# Side-chain swaps in a nanobody against a DUF222 protein

The starting design is a 112-residue nanobody (VHH) modelled against a mostly helical patch of a DUF222 domain-containing protein from Micromonosporaceae, possibly just one domain of it. Every structure and binding outcome here is computed, and none has been checked by experiment.

Target sequence: MTYLRGEALMPANVLHQPRVAFDAARTLVDVCAADDIFAWYGDQLAAVLGPSYQRDLLATRTELTRSQRVDIRNIETGKWRVKLEDVLRTRADIAERLHHLTQSATTRLARE

Starting nanobody: EVQLVESGGGLVQAGGSLRLSCVASGIISNNQQLAWYRQPPGNERDWVATILRSITLYADSVKGRFTVSRDNAKNTLYLQMNSLEPEDTATYYCWDLNRKIWGQGTLVTVSS

Structure prediction before any mutation:
């Protein structure tokens, strides 16, 4: 008797794309302060979304380090939330991968 | 203890070029985020450029004129400064974000 794994495609995965984007944005900004996982996260983000996102991530970390604005963290989170919502509207197929990356990053952040 | 030592500063005419070096006494790897900052006389330290892996970022005021690079085999970070302007007059510092250490600075004076 053979058992079946799930098929290769799960297009009806019930992920709330705005929540996926929001959770990823918050986690991404938290990762910018975690020196020992930042490079790993950047590589993973590039693998999921493309290399331009790794450049944008580095720009965010640079802004968080240099800015004297008290609300800079909120500004950067908002920019990423919009950016990720936009990409998920056109590439819904990556929502699961982004969600899993967010969970992996959250686990690594908790272990620090 | 790792130290960063900048060199290459000096007096240069507007329109000229200088190359700054920052030599680390320890290993520099692609996983370290390195940066150049500058402090104009009587002003706060301003961000100039960042490098992580092969990704480089620049402040708008220097984009197209300055190039950051590194040679990991020599534990050295570079800043090539072209088309220098009097507004570039500052003490230039290298920064290792991962180790949280600054160099002691090298003075660049651009005369008109």

Numbering runs sequentially along each chain, without an antibody scheme. The binder's CDR2 gathers around the target's L58: T50, L52, I55 and L57 all touch it, with L52 also reaching target F38, I55 reaching Q54 and R55, and L57 reaching R55 and A59. In the same loop, T56 makes a backbone hydrogen bond to target R55, and R53 forms a salt bridge with target D43.

From CDR1, Q33 touches target L58 and hydrogen-bonds to R61. From CDR3, L97 rests against target R61 and T65, while K100 pairs with target D35. The framework joins in too, with W47 lying on target T62 and R66, and E44 hydrogen-bonding to target Q68.

Each round modifies the best design so far, which I call the baseline. Swaps always refer to binder residues.

## Round 1: L52K+I55L+T56I

Placed in the starting design, L52K+I55L+T56I shifts predicted binding very unfavorably. No reliable pose emerges, so there are no new contacts to inspect. Lysine puts a charge where L52 meets the target's greasy F38 and L58, a plausible problem, but its two CDR2 neighbors change as well. The baseline stays.

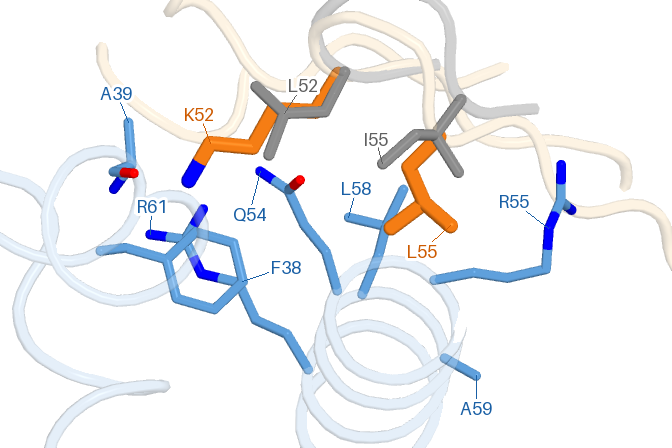
I55L and L52K laid onto the earlier pose near target F38, R55 and L58, with old side chains gray, new ones orange and target residues blue. These views use one predicted model apiece and draw its polar contacts as dashes; the text counts only contacts that most of the models share.

## Round 2: N98R

Once N98R is introduced, the predicted interaction strengthens. N98 only grazes target D35, whereas the longer, positive arginine lies against it and forms a salt bridge. Binder K100 loses its own bridge to D35, so the gain may come from a better-placed partner for that aspartate. N98R joins the baseline.

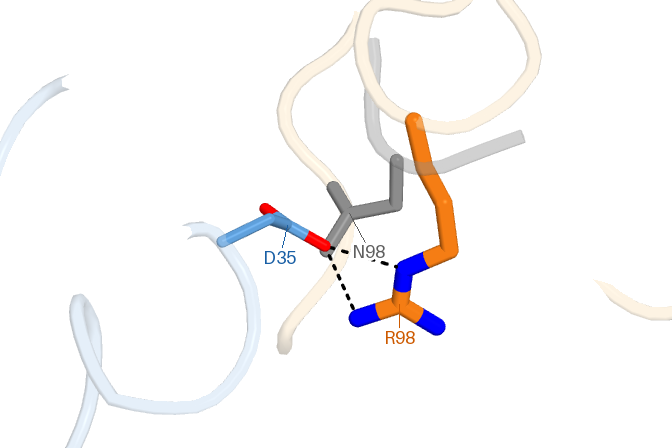
N98R beside target D35.

## Round 3: T50N

Introduced into this binder, T50N impairs predicted binding. Asparagine trades threonine's contact with target L58 for a hydrogen bond to target T62. Meanwhile binder Q33 loses the bond it makes to T62 in this baseline, and L97 comes off target T65. The new bond apparently cannot pay for these losses, and T50 stays.

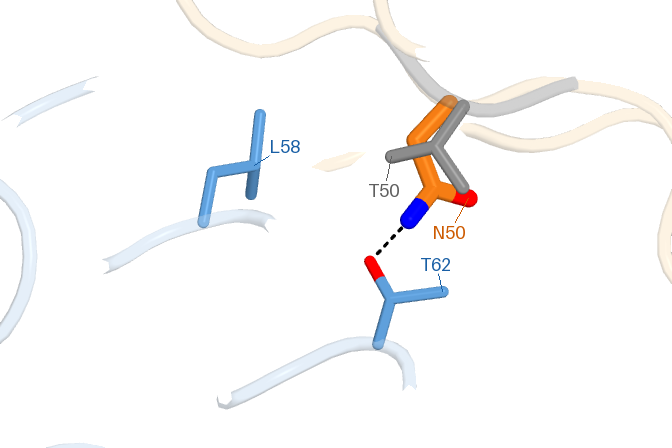
T50N with target L58 and T62.

## Round 4: R53K

Swapped into the baseline, R53K severely impairs modelled binding. Both side chains form a salt bridge with target D43, so the contacts don't explain the drop. Arginine's broad guanidinium group may hold a carboxylate better than lysine's single amine, but that is an inference. R53 stays.

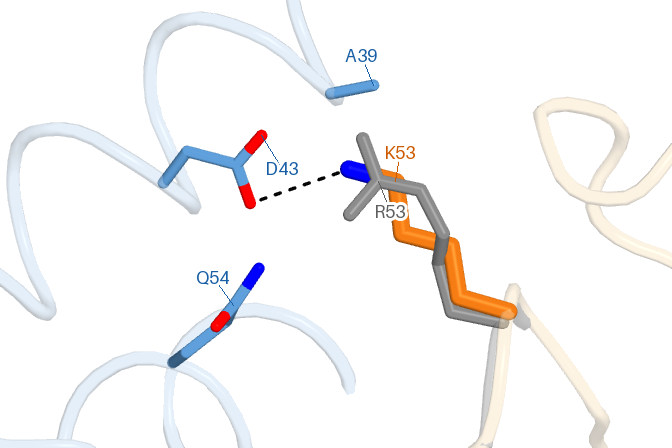
R53K with target A39, D43 and Q54.

## Round 5: Q33D+R53W+I55T

The Q33D+R53W+I55T variant is predicted to perform far worse than the baseline, and it has no dependable pose. Tryptophan cannot replace the salt bridge to target D43, threonine offers less nonpolar surface to target L58 than isoleucine, and aspartate brings a charge beside that same leucine. Any of these could contribute, and none is kept.

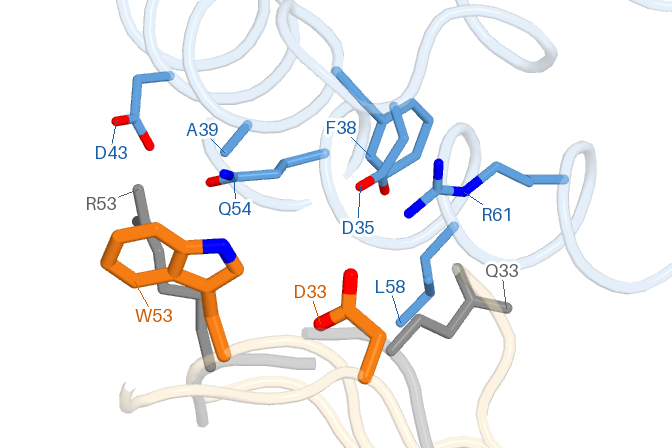
Q33D and R53W laid onto the earlier pose near target D43, L58 and R61.

## Round 6: T50K+L97E+R98S

Were the binder to take on T50K+L97E+R98S, the expected result would be a large loss of binding. The model cannot place this variant with confidence. A long, charged lysine replaces the threonine beside target L58, glutamate replaces the leucine facing target R61 and T65, and serine gives up the bridge to target D35. Their effects can't be separated, and the baseline holds.

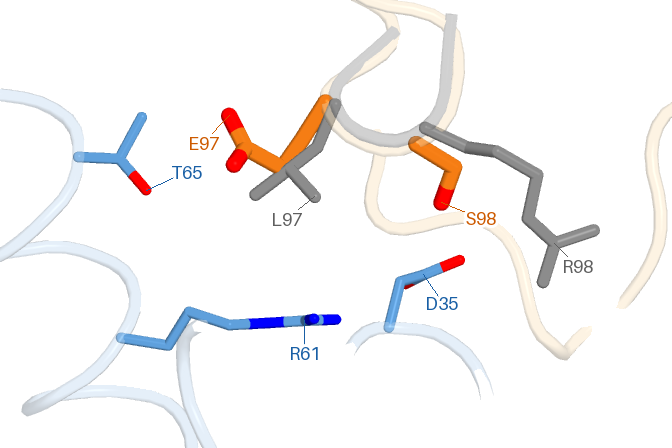
L97E and R98S laid onto the earlier pose near target D35, R61 and T65.

## Round 7: Q33L+L52W+L97E

Placed in the baseline, Q33L+L52W+L97E shifts predicted binding favorably. L33 keeps glutamine's contact with target L58 and R61 while giving up its hydrogen bonds to R61 and T62. W52 covers F38 and L58 as leucine did, and its larger ring also reaches target A39 and Q54. E97 still touches target T65, adding a hydrogen bond to it and a salt bridge with R61.

There are apparent costs: binder R98 loses its bridge to target D35, and binder K100 now sits near the like-charged R61. All three swaps are carried forward, though this round can't divide the credit. Notice that L97E also appears in round 6, so a poor combination says little about each member.

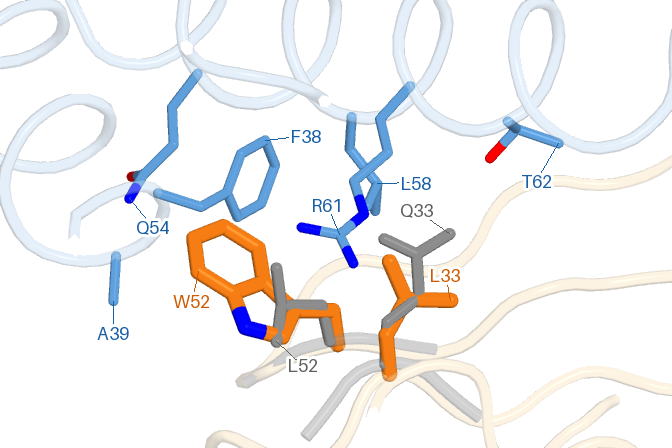
L52W and Q33L with target F38, A39, Q54, L58 and R61.

## Round 8: R98N

Once R98N is introduced, the modelled interaction strengthens. Arginine by now only brushes target D35, and asparagine makes similarly faint contact with D35 and R61, so the contacts explain little. Perhaps an arginine without its salt bridge is just surplus positive charge near target R61. The baseline adopts N98, undoing round 2: a swap's value depends on its neighbors.

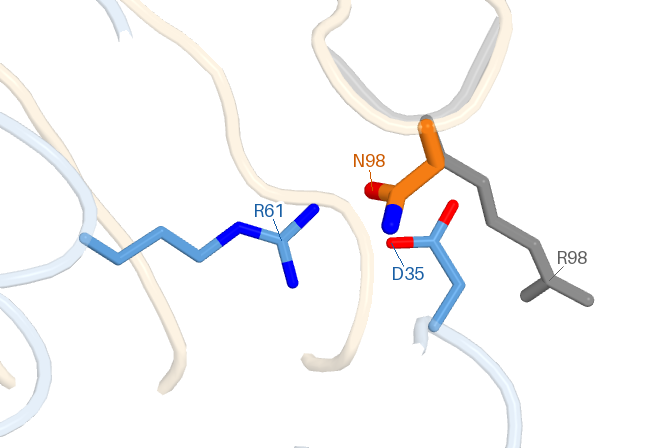
R98N with target D35 and R61.

## Round 9: L33Q+W52Y+E97D

Introduced together, L33Q+W52Y+E97D greatly impairs predicted binding. Q33 regains a hydrogen bond to target R61, but Y52 covers only F38 and L58, letting go of A39 and Q54. The shorter D97 keeps the polar bonds to target R61 and T65, yet no longer lies against either and sits near the negative target D35. Binder E44 also loses target Q68. Thinner packing and charge repulsion are both plausible causes, and the baseline stays.

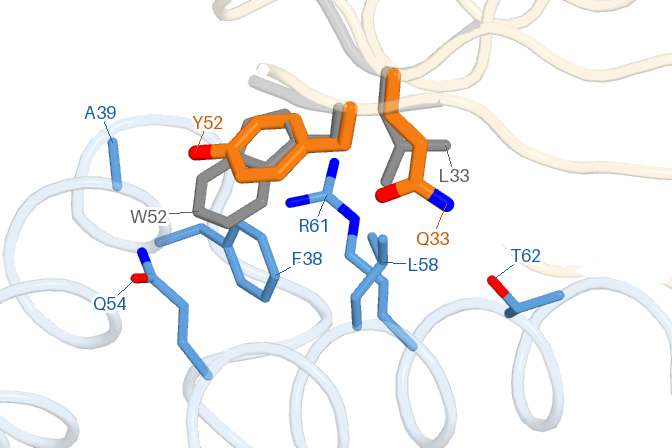
W52Y and L33Q with target F38, A39, Q54, L58 and R61.

## Round 10: E97Q

Swapped into the baseline, E97Q impairs computed binding. Glutamine is a useful comparison because it has nearly glutamate's shape without the charge. It keeps the contact and hydrogen bond with target T65 but loses R61, and the E44 bond to target Q68 goes too. Binder K100 leaves R61 and pairs with D35 again, which apparently doesn't compensate. E97 stays.

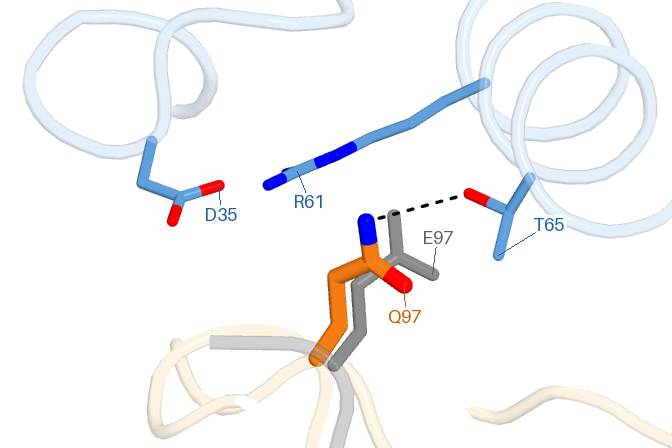
E97Q with target D35, R61 and T65.

## Round 11: E97H

The E97H variant is predicted to perform much worse than the baseline. Histidine merely rests on target T65, with neither glutamate's hydrogen bond there nor its salt bridge to R61. Binder K100 again returns to target D35 without rescuing the design. This suggests that the bonds from position 97 matter more than K100's, and the swap is dropped.

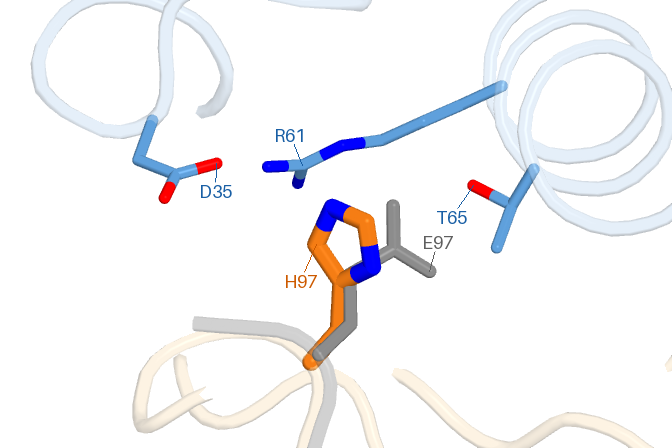
E97H with target D35, R61 and T65.

## Round 12: L33Q+L57W+K100R

Were the binder to take on L33Q+L57W+K100R, the model expects a steep loss of binding. It finds no trustworthy pose. Tryptophan may be too bulky for the spot L57 occupies against target R55, L58 and A59. However, position 33 also turns polar and R100 keeps a positive charge where lysine sat near target R61, so the cause is unresolved. Nothing is kept.

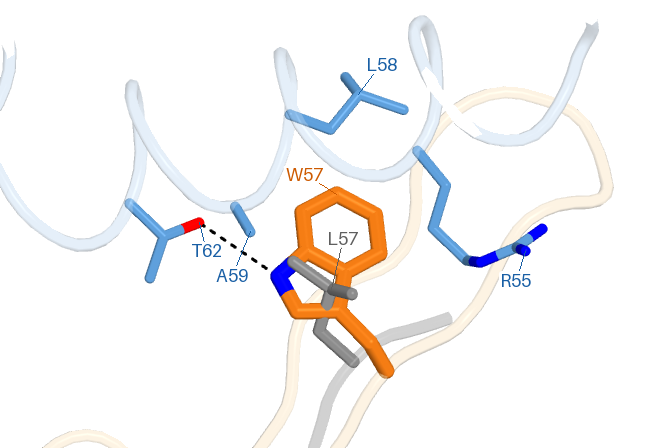
L57W with target R55, L58, A59 and T62.

## Round 13: L33Y+T50Q+L57V

Placed in the baseline, L33Y+T50Q+L57V shifts predicted binding sharply for the worse. Locally it looks reasonable: Y33 adds target F38 to leucine's contacts, and V57 touches the same residues as L57. Q50 leaves target L58 to touch and hydrogen-bond to T62, echoing N50 in round 3.

Elsewhere, binder W52 loses target Q54, T56 loses its backbone bond to R55, and E44 loses Q68. The swaps together seem to disturb how the binder sits, and the baseline stands.

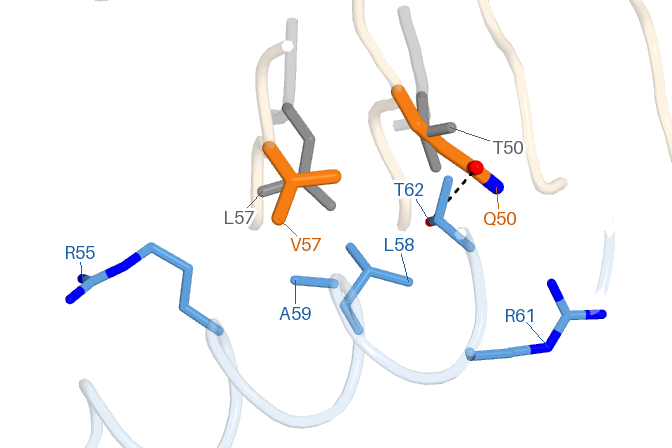
L57V and T50Q with target R55, L58, A59 and T62.

## Round 14: W52K

Once W52K is introduced, the predicted interaction weakens drastically, leaving no credible pose. A broad ring spanning target F38, A39, Q54 and L58 becomes a thin, charged chain, which likely suits this largely nonpolar surface badly. That also makes lysine a stronger suspect in round 1. W52 stays.

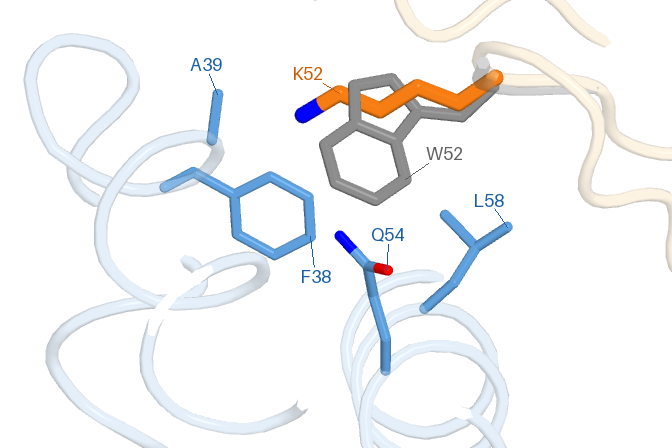
W52K laid onto the earlier pose near target F38, A39, Q54 and L58.

## Round 15: R53E

Introduced into this binder, R53E badly impairs modelled binding. Arginine's bridge to target D43 disappears, and glutamate finds no lasting partner, as you would expect of one acid facing another. Binder T56 and E44 also lose their hydrogen bonds, and E97 fits less closely against target R61. R53 may therefore help seat the whole binder, and it stays.

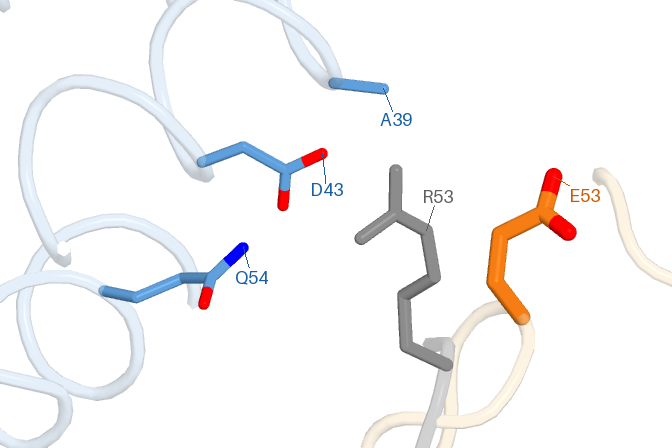
R53E with target A39, D43 and Q54.

## Round 16: E97L

Swapped into the baseline, E97L impairs predicted binding. Restoring the original leucine keeps contact with target T65 but forfeits the hydrogen bond to it and the salt bridge to R61. Binder K100's unfavorable approach to R61 is relieved, apparently not enough to matter. This reversal isolates one swap from round 7 and shows that E97 contributes in the current design, so it stays.

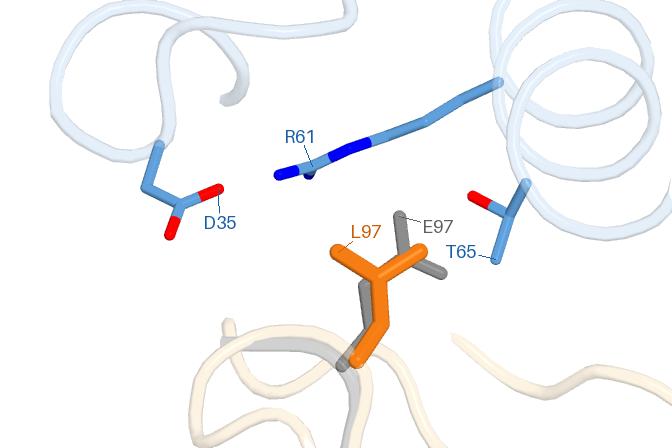
E97L with target D35, R61 and T65.

## Round 17: L33I+R53D+K100E

The L33I+R53D+K100E variant is computed to perform far below the baseline, with no convincing pose. K100E could in principle ease repulsion with target R61, and L33I changes the branching beside target L58. R53D again sets an acid opposite target D43, making it the natural suspect after round 15, although it isn't isolated here. The baseline is unchanged.

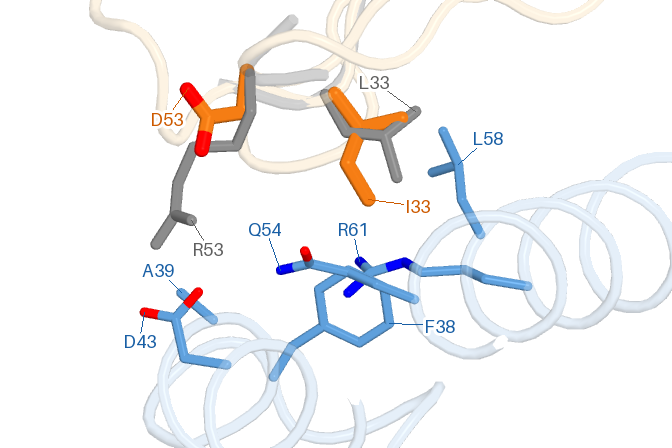
L33I and R53D laid onto the earlier pose near target D43, L58 and R61.

## Round 18: L57Y

Were the binder to take on L57Y, the predicted result would be a major loss of binding. Leucine nestles against target R55, L58 and A59, whereas tyrosine holds no stable contact. The binder shifts its pose, and T56 loses its backbone bond to R55. The ring probably doesn't fit, which is also consistent with round 12. L57 stays.

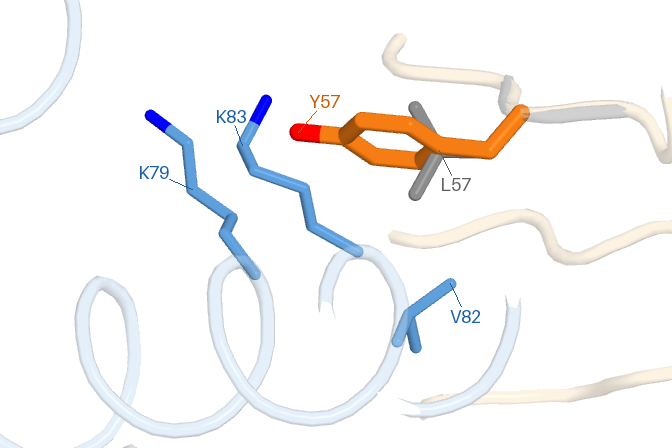
L57Y with the old binder laid onto the new pose, showing target K79, V82 and K83.

## Round 19: R53K

Placed in the current baseline, R53K shifts predicted binding unfavorably, though less severely than in round 4. Lysine preserves the bridge to target D43 and even adds contact with A39, so again the contacts don't account for the loss. Positive charge alone seems insufficient here, and R53 stays.

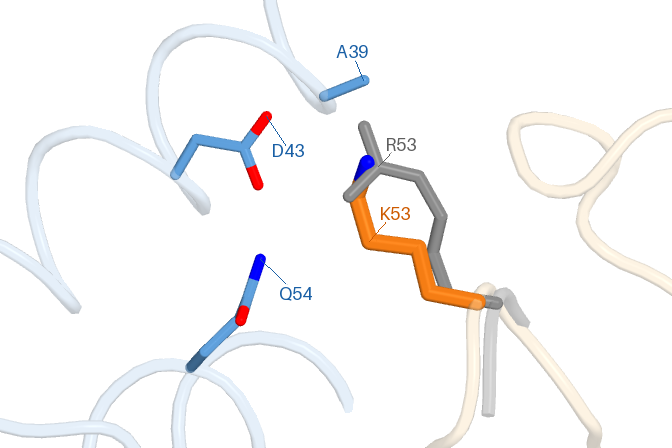
R53K in the later baseline, with target A39, D43 and Q54.

## The resulting design and what the target wants

The best design is the baseline from round 8, which differs from the start by Q33L+L52W+L97E. Its modelled interface is confident, and its predicted binding is far better than the starting design's.

Final nanobody: EVQLVESGGGLVQAGGSLRLSCVASGIISNNQLLAWYRQPPGNERDWVATIWRSITLYADSVKGRFTVSRDNAKNTLYLQMNSLEPEDTATYYCWDENRKIWGQGTLVTVSS

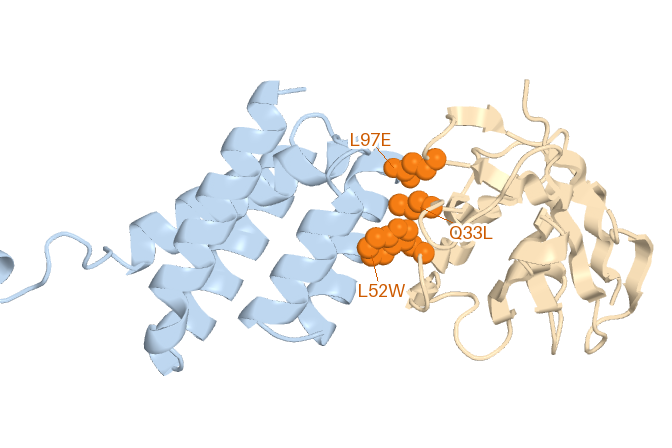
The whole final complex, with the target pale blue, the binder pale orange and side chains that differ from the start as orange spheres.

The predictions favor a close, mostly nonpolar cover over target L58, supplied by binder L33, T50, W52, I55 and L57. Position 52 does best with a broad ring that also spans target F38, A39 and Q54, while 50 favors compact threonine and 57 a medium aliphatic side chain. Evidence for L33 and I55 is weaker because they only change in combinations.

Around that core, the models favor arginine specifically at 53 for target D43, and glutamate at 97 for target R61 and T65. Neutral asparagine is preferred to arginine at 98 in this setting. The T56 backbone bond to target R55 and the framework contacts of W47 and E44 persist in the best design, though none is tested alone.

The predictions argue against lysine at 52, lysine or an acid at 53, a large aromatic at 57, and trading position 50's contact with target L58 for a hydrogen bond to T62. They also argue against giving up E97's salt bridge, even when that moves binder K100 away from target R61.